# Reshaping a minibinder against a Pseudonocardia cupin

A lone tryptophan sits on a strand of the target, a mannose-6-phosphate isomerase-like protein of the cupin superfamily from Pseudonocardia. The site around it includes a loop rich in proline and glycine and a helix bearing nonpolar side chains.

Target sequence: MSELPDRSYVLDQHMRITVLTRGGETDGRHDLVRGFAGPGMATALHAHSRYEERLFMLDGELTVWAGEERVVLGPGDFYTIRRNVPHMLQAGPSGADTLNISSPAAFAELVERTATPARLAGPETALDLDLFMRVTAELGDTVLGPPGTTPGSLGPGAADAIHAARPPVPGPHA

Starting binder, 78 residues: MSKLASKIDPKILKKYLKAKAEHTSLYKNGPEGADEEEFDKAQDRLDDAGREVLEALEKLDEDDPQVVYDLFALLFFQ

Folding the sequences together gives this model.
């Protein structure tokens, strides 16, 4: 499946990621990864304060819960997750094969610093959770709930503490 | 072993794990769109259970980042 073994990683046994474009290659403007999430995999409920995610579906099915929206993505579909929008991503029965663009660059760095190169991965491969959580914190990510929970699980006070995806303010990259 | 289980009422943690397993099973094995009510009920149970876990963690931590690490450890070892 992987076409670039030196840039392919296993984040855990259920997620393989290939870094197609590093942030350094774009002066930090974006990065690009291809990810495969195994059948039924769900992310934690989380938000990104420093970057947007753009998702293009290659194959399979991905349900996106973002803010007040729920969208089911299939091959060829596209979705943008804005900064500070709480979201959870749920793969369907065949998994989900996606292209993911971080703008500005962020996620490829997380993968390269924390995941296991695919050449070295085996049945016992496990995520270094302490390192993963430290790097996500450095990138401005916030965990809002355990895997599979949706933005609907957030109480009104928690939602008020998060900057909602309202019209963006001008950033240093605008 | 999970330090989270020793810090949280085991019934709260068990409720979340059961709801998560049921939710995952539906997404792994169910046809898309087959029974939206069943998916919605499973999602509601998971959201409720996850909220209880977060509330319990918030009572323990008051701002301790290790609580966040413990929550993630619970879930990457499934």
């Amino acid at each position: 499946m992987s076409e670039l073994p030196d840039r392919s990683y296993v984040l855990d046994q259920h997620m393989r990621i290939t870094v197609l474009t590093r942030g350094g290659e774009t002066d930090g403007r974006h990065d690009l990864v291809r990810g495969f999430a195994g059948p039924g995999m769900a992310t934690a409920l989380h938000a990104h304060s420093r970057y947007e995610e753009r998702l293009f579906m290659l194959d399979g099915e991905l349900t996106v819960w973002a803010g007040e929206e729920r969208v089911v993505l299939g091959p060829g579909d596209f979705y943008t997750i804005r900064r500070n929008v709480p979201h959870m991503l749920q793969a369907g029965p065949s998994g989900a094969d996606t292209l993911n663009i971080s703008s500005p660059a962020a996620f490829a760095e997380l993968v390269e610093r924390t995941a296991t190169p695919a050449r070295l991965a085996g049945p016992e491969t496990a995520l270094d959770l302490d390192l993963f959580m430290r790097v996500t914190a450095e990138l401005g990510d916030t965990v809002l709930g355990p895997p599979g929970t949706t933005p609907g699980s957030l109480g009104p006070g928690a939602a008020d503490a998060i900057h909602a995806a309202r019209p963006p303010v001008p950033g240093p990259h605008a | 072993m999970s330090k989270l289980a020793s810090k949280i009422d085991p019934k709260i943690l068990k409720k979340y794990l059961k709801a998560k397993a049921e939710h995952t099973s539906l997404y792994k094995n169910g046809p898309e769109g087959a029974d939206e009510e069943e998916f919605d009920k499973a999602q509601d149970r998971l959201d409720d259970a996850g909220r209880e876990v977060l509330e319990a963690l918030e009572k323990l931590d008051e701002d301790d980042p290790q609580v966040v690490y413990d929550l993630f450890a619970l879930l990457f070892f499934q």

Binder helices 2 and 3 meet the target's W65, Q90 and P146–T150 loop, while helix 4 reaches the target's L129, M133 and V143. Each candidate is built on the best design so far, called the template. All structures and binding effects here are computed, not measured, and may be mistaken.

## 1. L46S/D47E

In binder helix 3, L46 rests on target G148, while D47 hydrogen-bonds to target T150 and touches S153. The substitutions are predicted to reduce binding sharply.

No reliable complex emerges. Serine probably covers the loop poorly, and the longer glutamate may misplace the hydrogen-bonding carboxylate.

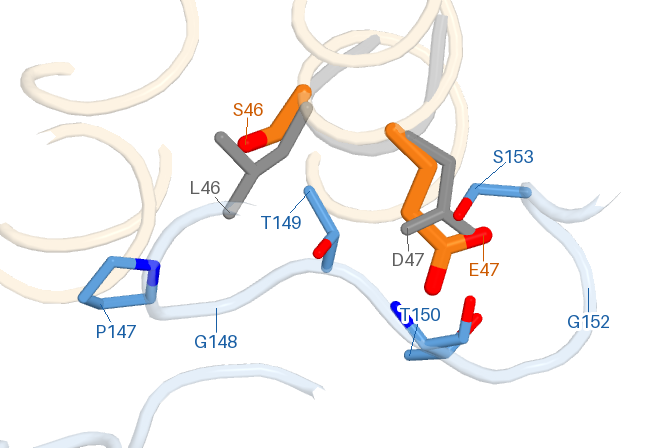
L46S/D47E overlaid on the template's pose near target G148, T150 and S153, with old side chains gray, new ones orange and target residues blue. The close-ups each come from a single predicted structure, whose polar contacts are dashed; the description keeps to bonds found in a majority of the models.

## 2. L46Y/L75V

Binder L46 covers target G148, and L75 in helix 4 touches target P146. With these substitutions, modelled binding ends up far worse.

Y46 lies along target P147–T149 and hydrogen-bonds to the P147 backbone, while V75 touches P147. Binder Y16 loses its bond to P147, K20 its contact there, and D40 its salt bridge to target R70. The bulky tyrosine may displace its neighbours.

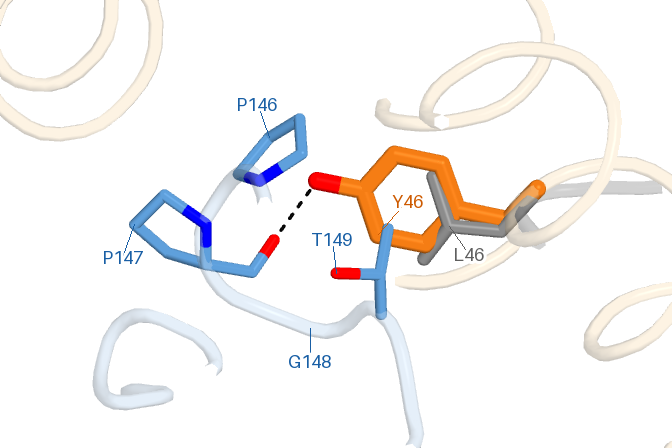
L46Y beside target P146–T149.

## 3. Y16I/D47P

Y16 in binder helix 2 leans on target P146 and hydrogen-bonds to the P147 backbone, while binder D47 holds target T150. Our screen predicts greatly weakened binding.

The binder cannot be placed with confidence. Both substitutions remove hydrogen-bonding groups, and proline may also distort helix 3.

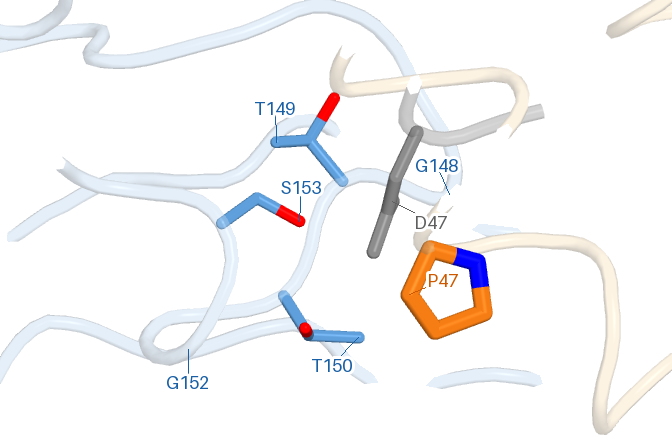
D47P near target G148, T150 and S153.

## 4. P31R/F77L

Binder loop residues P31 and F77 have no lasting contact with the target. Relative to the template, the predicted interaction is stronger, and both substitutions are carried forward.

R31 only grazes target V72, and L77 stays unengaged. Binder V68, Y69 and L71 gain contacts with target M133, D130 and V143 respectively, while L75 leaves target P146. The benefit may come indirectly, from a reseated helix 4.

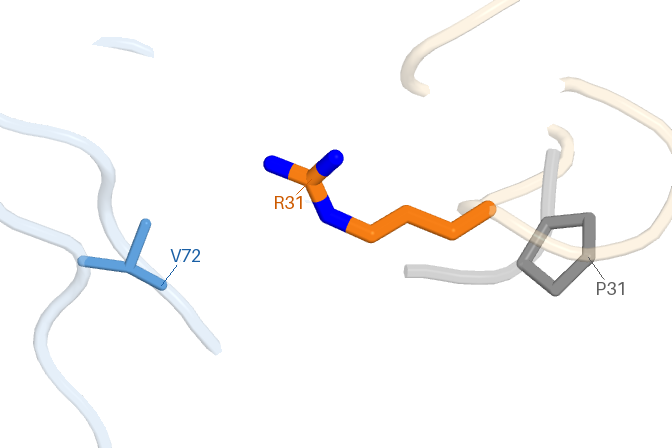
P31R beside target V72.

## 5. V68G/F72Y

In binder helix 4, V68 and F72 both touch target M133 and V143, and F72 also meets target F132. This candidate improves predicted binding and becomes the template.

G68 scarcely reaches the target, while Y72 keeps the old ring's partners and adds target A44. Glycine may make room for tyrosine to settle, though neither substitution is tested alone.

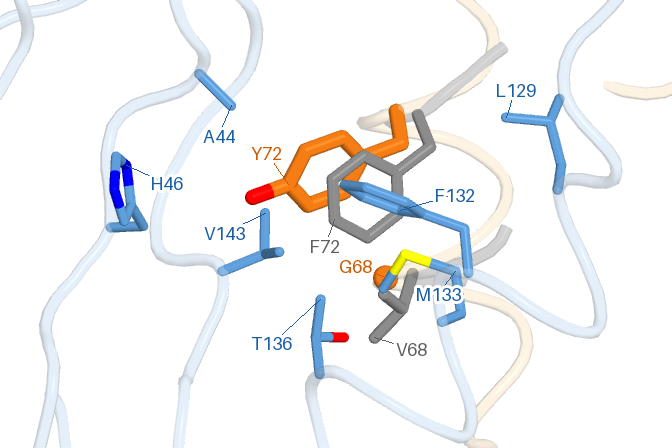
V68G/F72Y with target A44, F132, M133 and V143.

## 6. Y69V/L74H

On binder helix 4, Y69 spans target L129, D130 and M133, and L74 lies against target P146 and P147. Computed binding ends up worse.

The binder shifts: V69 retains only M133, H74 moves to L129, and binder L71 loses its target contacts. New contacts from binder A73 and F76 apparently cannot offset the lost nonpolar packing.

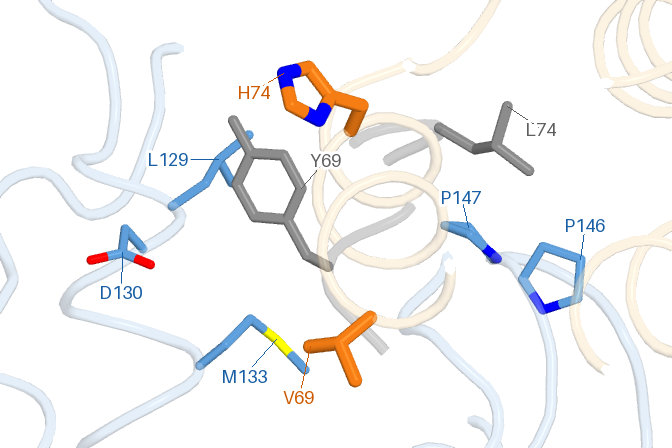
Y69V/L74H with target L129, D130, M133, P146 and P147.

## 7. K28W/R31L

K28 in binder helix 2 touches target P39, and loop residue R31 now forms a salt bridge with target E61. The screen predicts much weaker binding.

W28 spreads over target P39, G40 and P93, while L31 brushes target R70. Binder H23 and Q43 lose their packing against target Q90 and W65. These losses and the missing salt bridge probably outweigh the tryptophan's added surface.

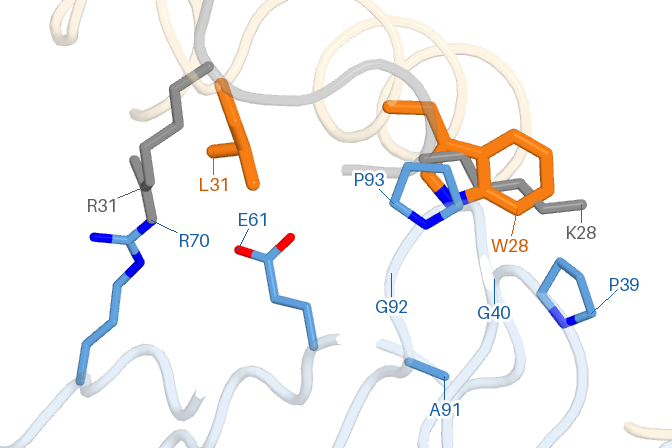
K28W/R31L near target P39, E61, R70 and P93, with the template overlaid on the new pose.

## 8. D63E/L71F

Binder loop residue D63 has no stable partner, whereas L71 in helix 4 fits against target V143, G145 and P146. The substitutions make the modelled interaction weaker.

Neither new residue holds the target. Binder Y72 loses target A44 and F132, and binder L74 loses target P147. A rigid ring may not fit where branched leucine does.

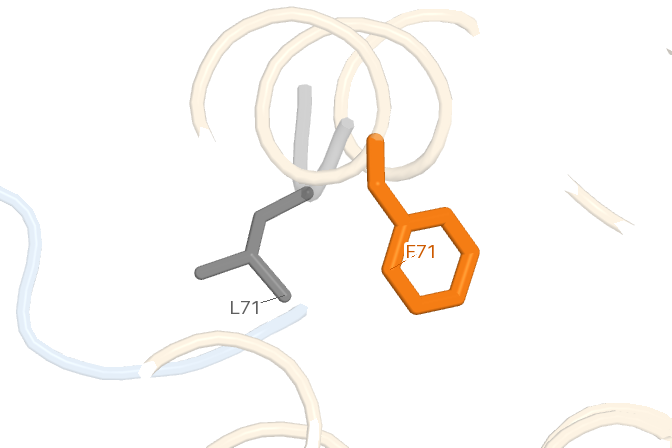
L71F with the template overlaid on the new pose and no target residue close enough to draw.

## 9. Y16F/L74R

Binder Y16 and L74 both engage target P146 and P147. Replacing them reduces predicted binding severely.

F16 still touches P146 but lacks the hydroxyl for the backbone bond. R74 moves to target L129 as the binder shifts, and binder L71 disengages. The resemblance to candidate 6 suggests that polar residues at position 74 suit the prolines poorly.

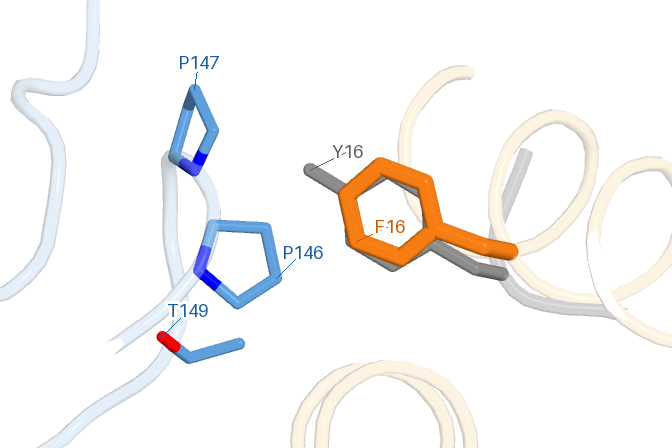
Y16F beside target P146, P147 and T149.

## 10. Y16E/N29Q

In binder helix 2, Y16 holds the target's P146–P147 pair, while N29 skims target P93. Expected binding ends up far worse.

There is no dependable structure to inspect. A likely cause is the exchange of a ring, well suited to lying on proline, for a charge that prefers water.

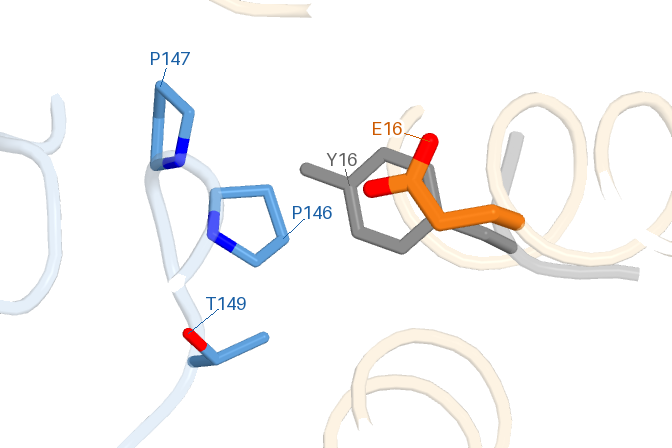
Y16E near target P146, P147 and T149.

## 11. Y16D/L54I

Binder Y16 sits on the target's proline pair, and L54 in helix 3 lightly touches target L144. Our screen predicts a large loss of binding.

Again the placement is uncertain. Aspartate offers neither a ring nor a donor for the backbone carbonyl, although isoleucine, less comfortable in helices than leucine, could also contribute.

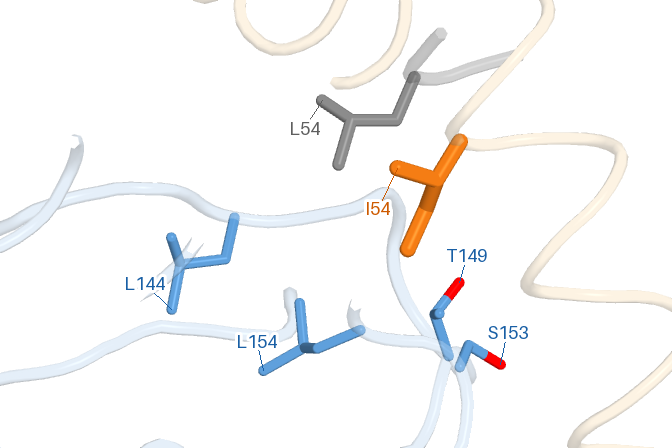
L54I near target L144, T149, S153 and L154.

## 12. K28V/Q43Y

Binder K28 touches target P39. Q43 in helix 3 lies against target W65 and T150 and hydrogen-bonds to the G148 backbone. Against the template, the computed interaction is weaker.

Both new residues keep the old packing, but Y43 bonds to target Q90 instead of G148. Binder H23 leaves Q90, while Y27 gains target T63 and G92. The backbone bond may be worth more than its replacements.

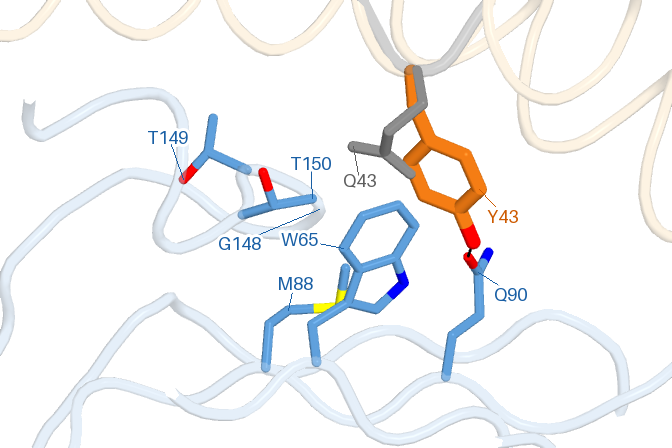
Q43Y among target W65, Q90, G148 and T150.

## 13. K20F

K20 in binder helix 2 rests against target P147. The substitution does essentially nothing to predicted binding and is not kept.

F20 retains P147 and adds target A44, while binder H23 switches from packing to hydrogen bonding with target Q90. Lysine's hydrocarbon stem may already cover the proline adequately.

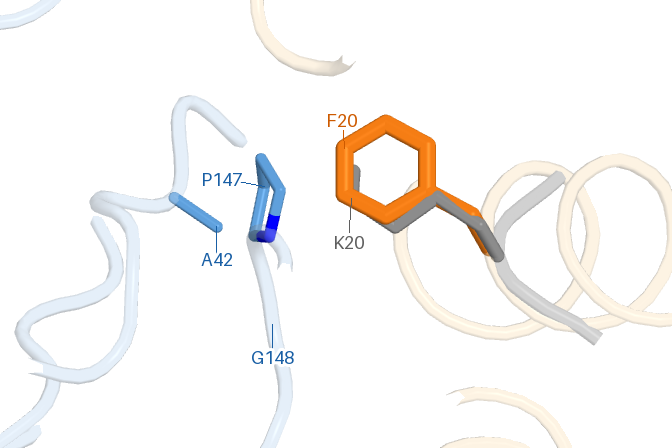
K20F beside target A42, P147 and G148.

## 14. Y27W/L74Q

Y27 in binder helix 2 touches target Q90, and binder L74 covers target P146 and P147. Modelled binding ends up much worse.

W27 keeps Q90 and adds target T63, but the binder shifts. Q74 moves to target L129, binder L71 detaches, and binder D70 approaches the like-charged target D130. This recurring shift points to the loss of L74, though no candidate isolates it.

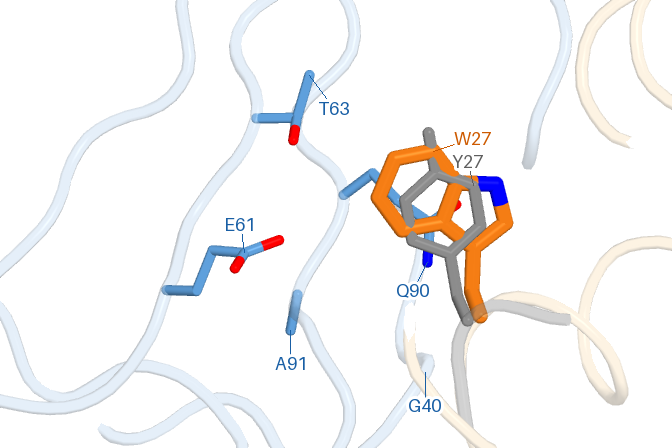
Y27W near target T63 and Q90.

## 15. P65E

P65, near the start of binder helix 4, makes no persistent target contact. The screen predicts stronger binding, so this candidate becomes the template.

E65 just reaches target A137. Binder Y69 gains a hydrogen bond to target D130, while Y72 and F76 lose target V143 and D12 respectively. Glutamate suits the positive end of a helix dipole and may help by adjusting how helix 4 sits.

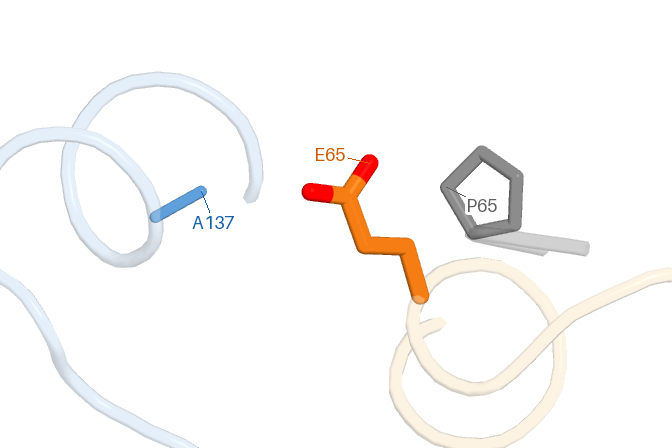
P65E beside target A137.

## 16. D64P

Binder D64 begins helix 4 and has no regular partner on the target. Proline makes the predicted interaction neither stronger nor weaker, and the template stays.

P64 is likewise unengaged. A helix's first turn often tolerates proline, which may explain the indifference.

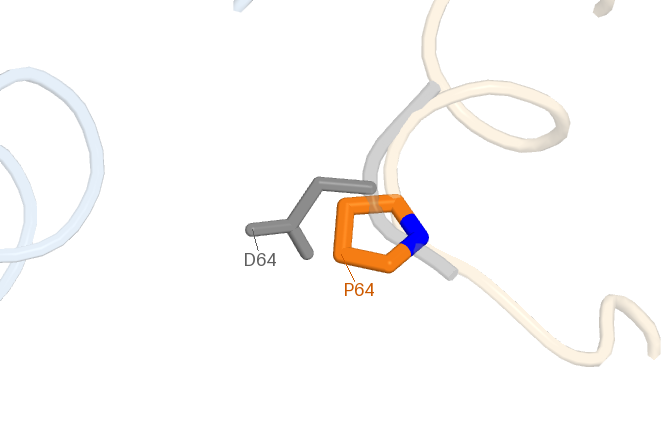
D64P, with no target residue close enough to draw.

## 17. Y16I

Binder Y16 lays its ring on target P146 and hydrogen-bonds to the P147 backbone. This single substitution greatly reduces predicted binding.

I16 maintains no contact with the target. Here position 16 is isolated: isoleucine is probably too short to reach the prolines and cannot replace the hydrogen bond.

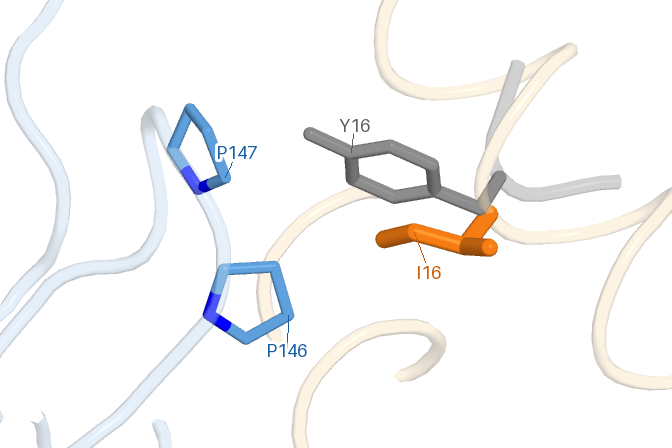
Y16I near target P146 and P147.

## 18. Y27H/D70Q

Binder Y27 touches target Q90, while D70 in helix 4 has no settled contact. Predicted binding ends up worse.

H27 still meets Q90 and Q70 stays free, yet binder R51 loses its packing against target S153, and binder Y69 its bond to target D130. Contacts at the substituted positions do not explain the decline.

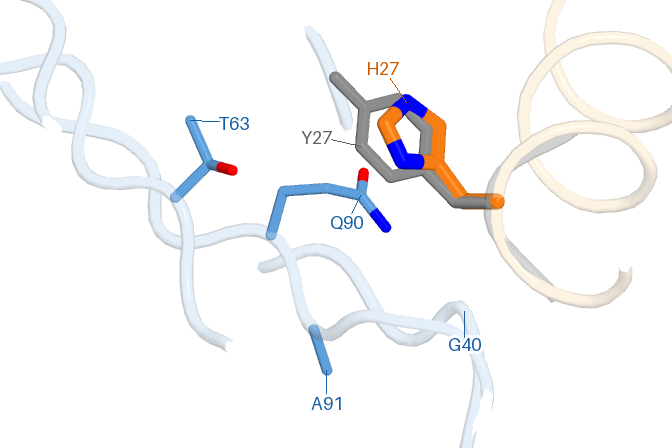
Y27H near target T63 and Q90.

## What the target wants

The best design is candidate 15, which carries P31R/P65E/V68G/F72Y/F77L and is predicted to bind far better than the start, with a confidently modelled interface.

Final sequence: MSKLASKIDPKILKKYLKAKAEHTSLYKNGREGADEEEFDKAQDRLDDAGREVLEALEKLDEDDEQVGYDLYALLFLQ

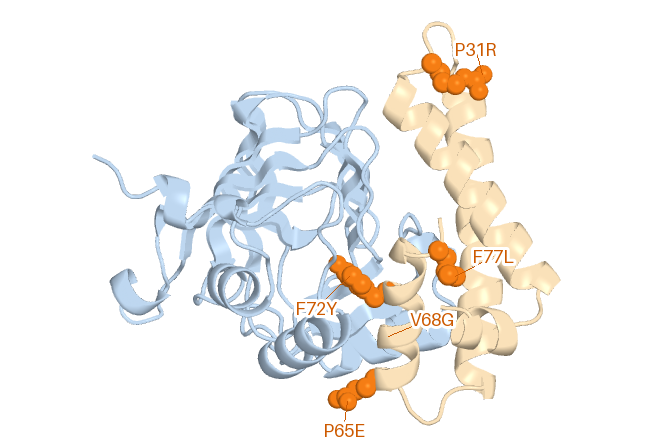
The final complex, with the target pale blue, the binder pale orange and side chains that differ from the start as orange spheres.

The predictions favor a binder that covers the target's P146–T150 loop and hydrogen-bonds to its backbone. Tyrosine at binder position 16 does both, and every candidate lacking it fares far worse. Binder Q43 and D47 supply further bonds, with leucine at 46 covering target G148, although their evidence comes from paired substitutions.

On binder helix 4, the predictions favor leucines at 71 and 74 against the target's V143–P146 stretch, and tyrosines at 69 and 72 against its L129–M133 helix. Glutamate at 65 helps on its own, whereas G68 with Y72, and R31 with L77, are supported only as pairs.

The same predictions discourage polar residues at binder position 74, proline within helix 3, and larger rings at 27, 28, 43, 46 or 71, each tested alongside another change. Extra bulk often wins a local contact while costing established ones elsewhere.